# Minibinder variants against a DUF3293 domain

The target is a DUF3293 domain-containing protein from Alcaligenaceae.

Target sequence: MGADRQEELEAVFNNAIYIVYAPEGELRLRIGEDAPALRQLLHKHGTNRAAIITAHNPEARRQGAAANQAAQARLLHQAEELQLPLLHGHNRAEQGDGPVEPTVVILGIEHQDACKLARDFDQVALVYIGEHAPEVVWL

Starting binder sequence: SKEAEDKEDDEIASVILDHLILEYKSKRSDENMIILAKNLPKYKMSEENKKKTIESAKEILKKDGKRFSKELVEALKKLIEDVEAQ

All structures and binding outcomes here come from computation, and none has been measured.

## 1. E8G/I16P

Can the E8G/I16P variant out-bind the starting design? No, it is predicted to fall short, and the starting design remains the current lead.

Both mutations lie in the binder's first helix. Glycine gives up the salt bridge from binder E8 to target R92, while proline still touches target Y21, as isoleucine did. Both new residues tend to destabilise helices, so the cost could come from a weakened helix, the lost charge pair or both.

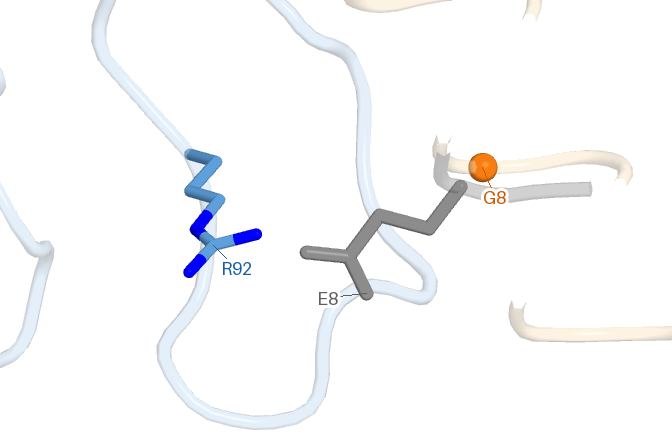
E8G near target R92, with the old side chain in gray, the new one in orange and target residues in blue. Here and below, any dashes link polar atoms that lie close in one sampled model; the text counts only contacts that most of the models share.

## 2. E8W/L22F

What does E8W/L22F mean for binding? Predicted binding is essentially unaltered, so neither mutation is kept.

Tryptophan trades the salt bridge with target R92 for broad contact along the target's R92–G96 stretch and V100, plus a hydrogen bond to its G98 backbone. Further along the first helix, phenylalanine leaves target A73 for L76, E80 and H88. Covering more surface brings no net gain here, though opposing effects could be cancelling.

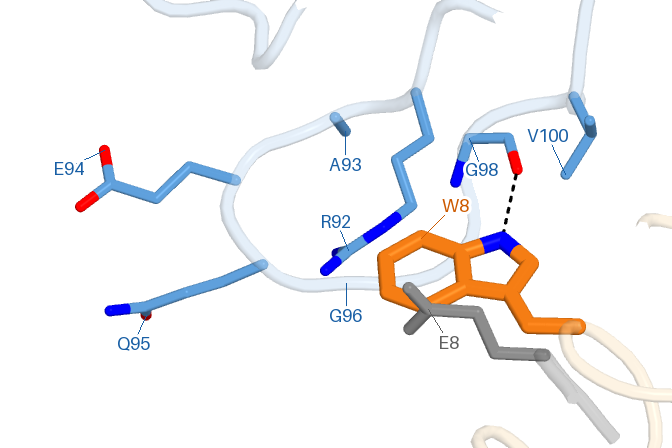
E8W with target R92 through G96, G98 and V100.

## 3. I12V

Following I12V, how does the binder compare with the current lead? It is predicted to bind comparably, and I12 stays.

Valine, one carbon smaller, still rests against target H90 and V100. Binder H19 picks up contact with target T103, and binder E11 loses its hydrogen bond to the target's V100 backbone. A slightly smaller branched side chain seems sufficient here.

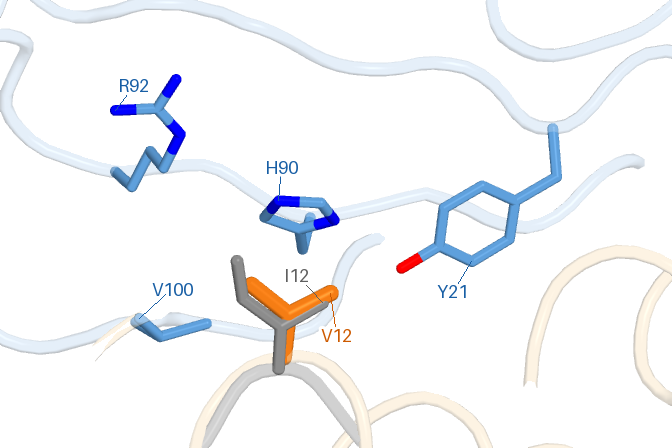
I12V among target Y21, H90, R92 and V100.

## 4. E11K

Does E11K improve recognition of the target? No; modelled recognition is about the same, and the mutation is dropped.

Lysine reverses the charge at this first-helix position and loses the hydrogen bond to the backbone of target V100, while still lying against that residue. Either the bond is worth little, or new contacts compensate: binder I12 reaches target R92, and binder H19 bonds to the target's G89 backbone.

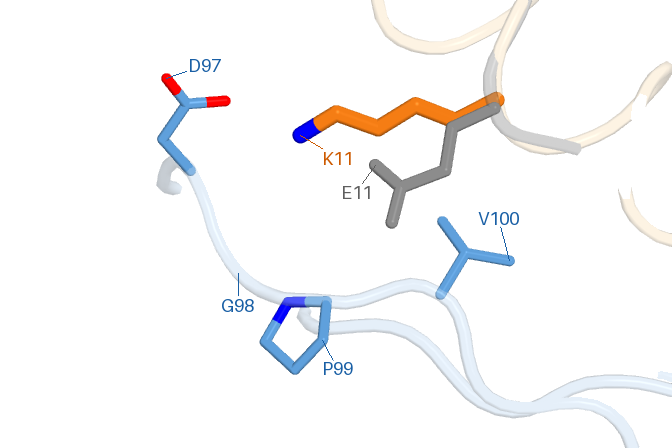
E11K beside target D97, G98, P99 and V100.

## 5. I12Y

Should we expect I12Y to leave binding intact or change it? Expect a large change for the worse, so the current lead stands.

Isoleucine nestles against target H90 and V100. Tyrosine keeps H90 but leaves V100 for P102, and hydrogen-bonds to target H88, H90 and the G89 backbone. Meanwhile, binder E8 loses its close contact with target R92, and binder E11 its backbone hydrogen bond. Since valine is tolerated, the likely problem is a ring too bulky for this site, which the new bonds cannot offset.

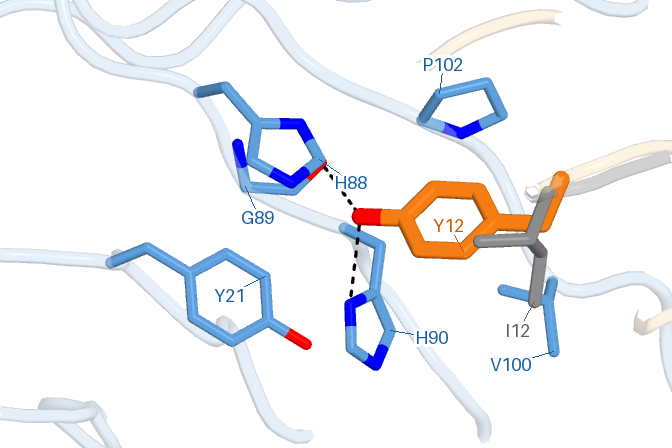
I12Y with target Y21, H88, G89, H90, V100 and P102, the old binder overlaid on the new pose.

## 6. L22M/Y43K

True or false: L22M/Y43K strengthens binding? True, predicted binding improves greatly, and this variant becomes the current lead.

Flexible methionine keeps leucine's contact with target A73 and extends to L76 on the same target helix. In the loop after the binder's second helix, lysine replaces tyrosine's hydrogen bond to target E26 with a salt bridge. Elsewhere, binder H19 bonds to the target's G89 backbone, and binder N39 meets target Y21 as binder L36 leaves it. Better hydrophobic fit and charge pairing are both plausible causes, but the mutations arrive together and neither can claim the credit.

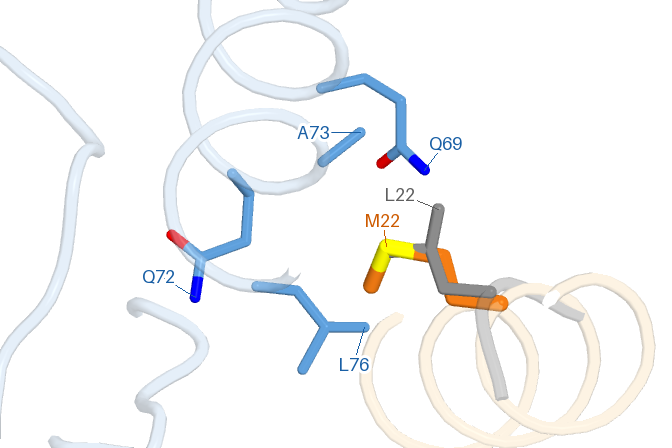
L22M facing target Q69, Q72, A73 and L76.

## 7. H19Q

Can the H19Q variant out-bind the current lead? Yes, it is predicted to, and it takes over with M22 and K43 retained.

From the first helix, glutamine preserves histidine's contacts with target H88 and P102 and its hydrogen bond to the G89 backbone, but not the hydrogen bond to H88. Binder L36 returns to target Y21, while binder K43 loses its salt bridge. A flexible amide may fit against this target strand more easily than a ring, although the contacts alone do not explain the gain.

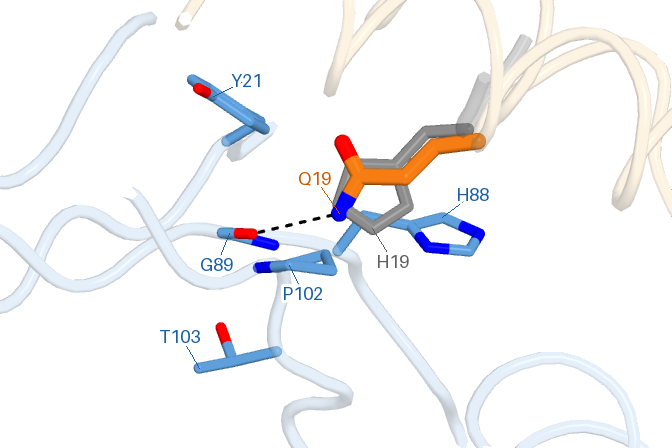
H19Q with target Y21, H88, G89, P102 and T103.

## 8. N32H

How does N32H affect binding? The prediction shows no appreciable change, and N32 stays.

In the binder's second helix, histidine makes the same hydrogen bond to the backbone of target L86 as asparagine. Small shifts elsewhere, including binder M22 gaining target L76 and binder L36 losing target Y21, bring no net benefit.

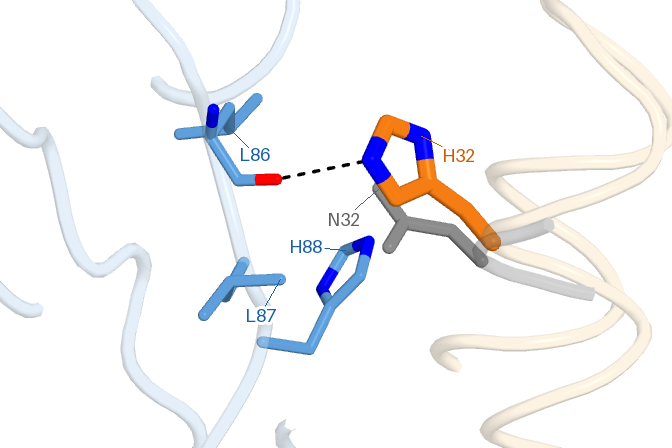
N32H alongside target L86, L87 and H88.

## 9. R28H/N32L

After R28H/N32L, how does the binder measure up to the current lead? Its computed binding is comparable, so both mutations are set aside.

In the loop between the first two helices, histidine makes no lasting target contact, forfeiting arginine's salt bridge to target E80. Leucine cannot hydrogen-bond to the target's L86 backbone through its side chain, but lies along target L86, L87 and H88. Either these polar links are dispensable or the added hydrophobic contact makes up for them.

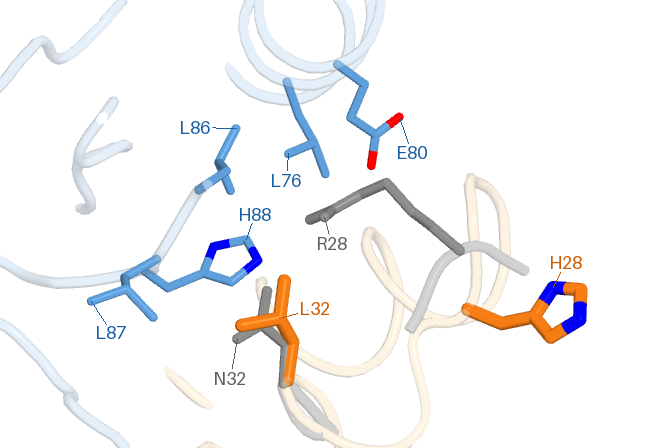
R28H and N32L with target L76, E80, L86, L87 and H88.

## 10. I16M

Does I16M confer better recognition of the target? No; predicted recognition is unaffected, and I16 remains.

Methionine meets the ring of target Y21 just as isoleucine does, although binder N39 slips off that ring. Either aliphatic side chain appears adequate, and the extra reach finds no new partner.

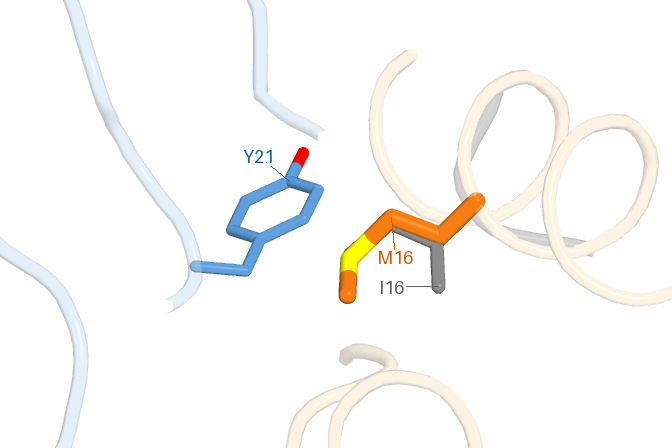
I16M next to target Y21.

## 11. E11Q

Should we expect E11Q to preserve binding or alter it? Expect binding to stay much as it is, leaving the current lead in place.

Glutamine keeps both the contact with target V100 and the hydrogen bond to its backbone. Together with the lysine variant, this suggests that the target loop has no need of a negative charge here.

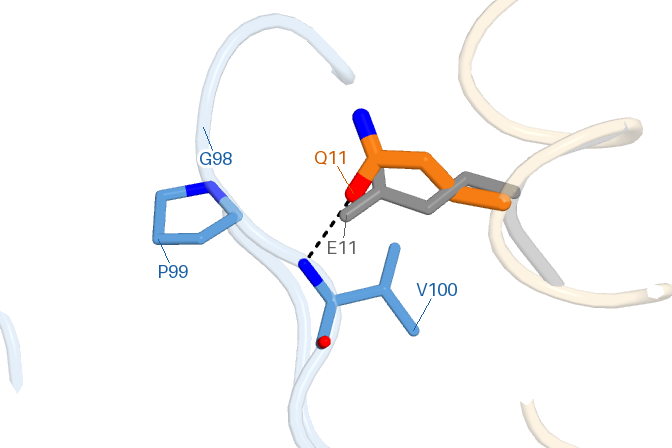
E11Q beside target G98, P99 and V100.

## 12. I16Y/E23Y

True or false: I16Y/E23Y tightens binding? False; predicted binding is much weaker, and neither mutation is carried forward.

Binder Y16 stays against target Y21 and adds a hydrogen bond to target E26. Binder Y23 gives up glutamate's hydrogen bond to target H88, instead leaning on H88 and L76 and bonding to target E80. Binder R28 loses touch with target L86. The new contacts do not account for such a drop; the bulky rings may crowd the face of the first helix, but neither can be singled out.

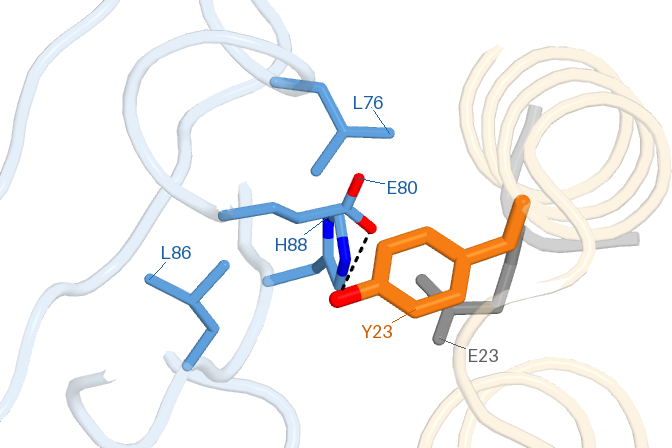
E23Y among target L76, E80, L86 and H88.

## 13. E11R

Can the E11R variant out-bind the current lead? No, the prediction is a tie, so E11 stays.

Arginine still touches target V100, but its hydrogen bonding moves from that residue's backbone to those of target G96 and G98. This loop offers alternative backbone partners, and switching among them apparently earns nothing.

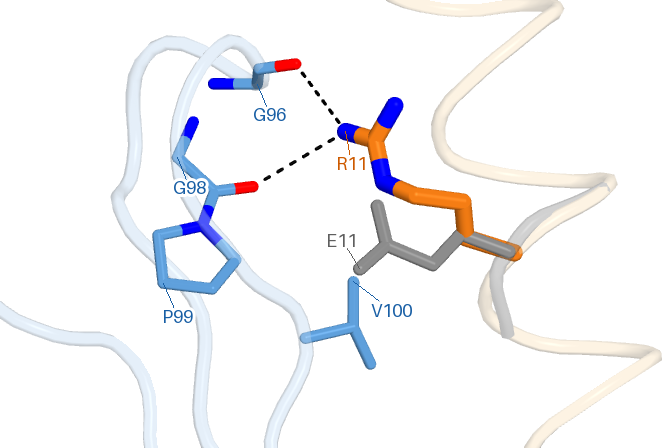
E11R with target G96, G98, P99 and V100.

## 14. N39V

What is the binding consequence of N39V? Predicted binding is enhanced, and V39 joins Q19, M22 and K43 in the current lead.

On the second helix, asparagine touches target Y21; valine touches both Y21 and E26. A small nonpolar side chain probably suits the aromatic ring better than an amide, which must shed water to sit there. Neighbours may contribute too: binder K43 regains its salt bridge to target E26, and binder N32 settles against target L87 and H88.

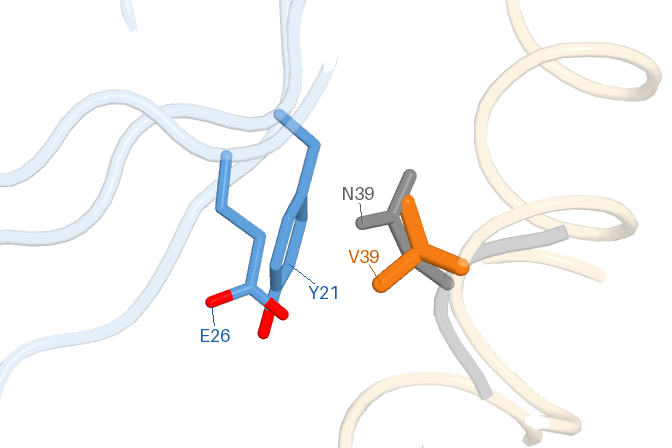
N39V with target Y21 and E26.

## 15. K43R

Following K43R, how does binding compare with the current lead? It is modelled as comparable, and lysine is retained.

Arginine keeps the salt bridge to target E26 but also brings its positive charge near target R92. Either basic residue can pair with the acid, and the nearby like charge may offset any advantage of the larger group.

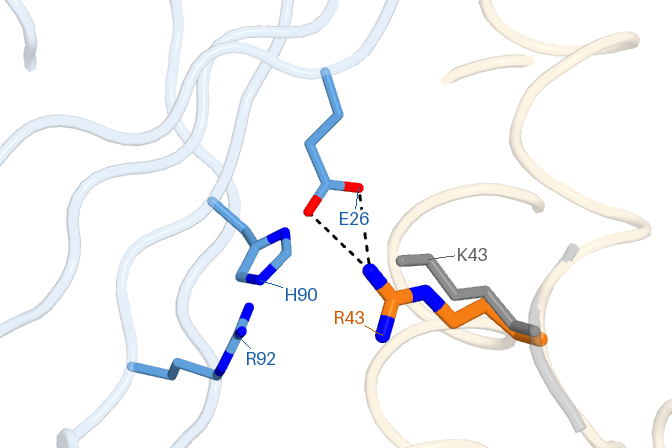
K43R near target E26, H90 and R92.

## 16. N32Q

Does N32Q improve recognition of the target? No; computed recognition hardly changes, so N32 remains.

The longer amide maintains the hydrogen bond to the backbone of target L86 and the contact with L87, but loses H88. As with histidine and leucine, this strand seems to accommodate the substitution without rewarding it.

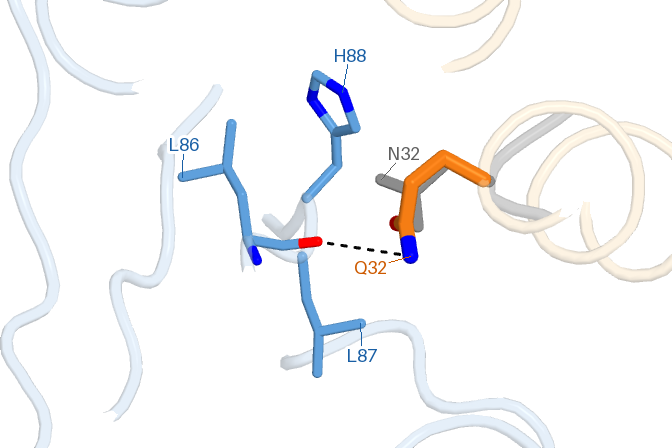
N32Q alongside target L86, L87 and H88.

## 17. R28L

Should we expect R28L to leave binding intact or shift it? Expect it to remain intact, with no gain to carry forward.

Leucine gives up the salt bridge to target E80, yet still touches that residue and adds target L76. Binder I12 also loses contact with target R92. This agrees with the R28H/N32L result in suggesting that the E80 charge pair is not essential.

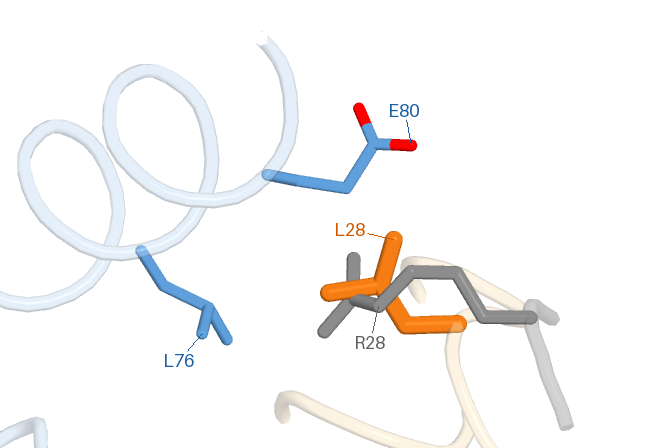
R28L facing target L76 and E80.

## 18. E11L

True or false: E11L strengthens binding? False; predicted binding is essentially unchanged, and the current lead stands.

Leucine cannot form glutamate's hydrogen bond to the target backbone, but stays against target V100. Every residue tried at binder position 11 shares that contact, whereas charge and hydrogen bonding vary with little apparent effect.

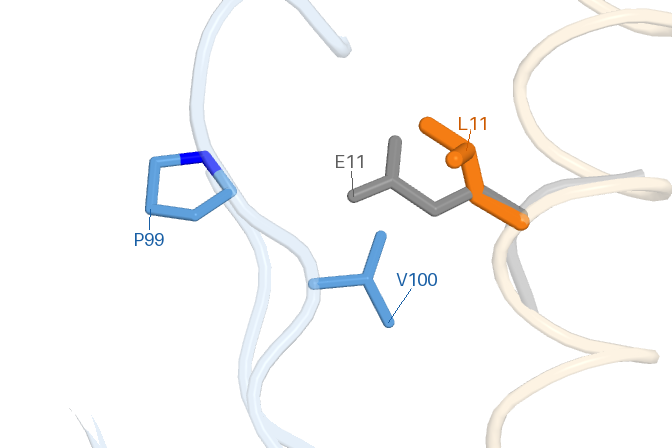
E11L beside target P99 and V100.

## 19. M22F

Can the M22F variant out-bind the current lead? No, the two are predicted to tie, and M22 stays.

In the current lead, methionine lies against target Q72 and A73. Phenylalanine moves along the target helix to L76, H77 and E80, while binder I12 loses target R92 and binder N32 loses target L87 and H88. This helix seems to offer more than one resting place for a hydrophobic side chain.

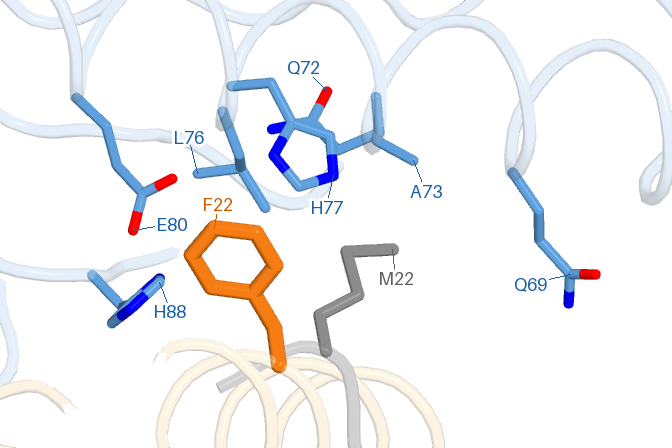
M22F with target Q69, Q72, A73, L76, H77, E80 and H88.

## What this target wants from a binder

The best design overall combines H19Q, L22M, N39V and Y43K. It is predicted to bind far better than the starting design, with a confidently modelled interface.

Final binder sequence: SKEAEDKEDDEIASVILDQLIMEYKSKRSDENMIILAKVLPKKKMSEENKKKTIESAKEILKKDGKRFSKELVEALKKLIEDVEAQ

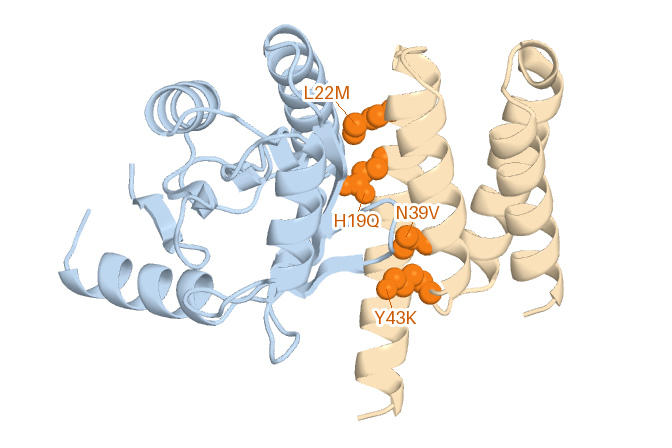
The final complex, with the target in pale blue, the binder in pale orange and the side chains that differ from the start as orange spheres.

The predictions favor aliphatic side chains over the target's strands and adjoining loops. Binder I12 covers target H90, R92 and V100, and binder V15 meets target P102. Binder I16, I35, L36 and V39 gather around target Y21, though V15, I35 and L36 are never varied. The individually supported gains are valine at binder position 39 and glutamine at 19, which bonds to the target's G89 backbone.

They also favor methionine at binder position 22 together with lysine at 43, a hydrophobic residue against the target helix and a positive charge beside target E26. Phenylalanine and arginine, respectively, do about as well. Binder positions 11, 28 and 32 accept varied chemistry without a predicted gain.

The changes to avoid, on these predictions, all lie in the binder's first helix: tyrosine at 12, paired tyrosines at 16 and 23, and glycine at 8 combined with proline at 16. Both tyrosine variants add hydrogen bonds yet fare much worse, so fit appears to matter more than extra bonds.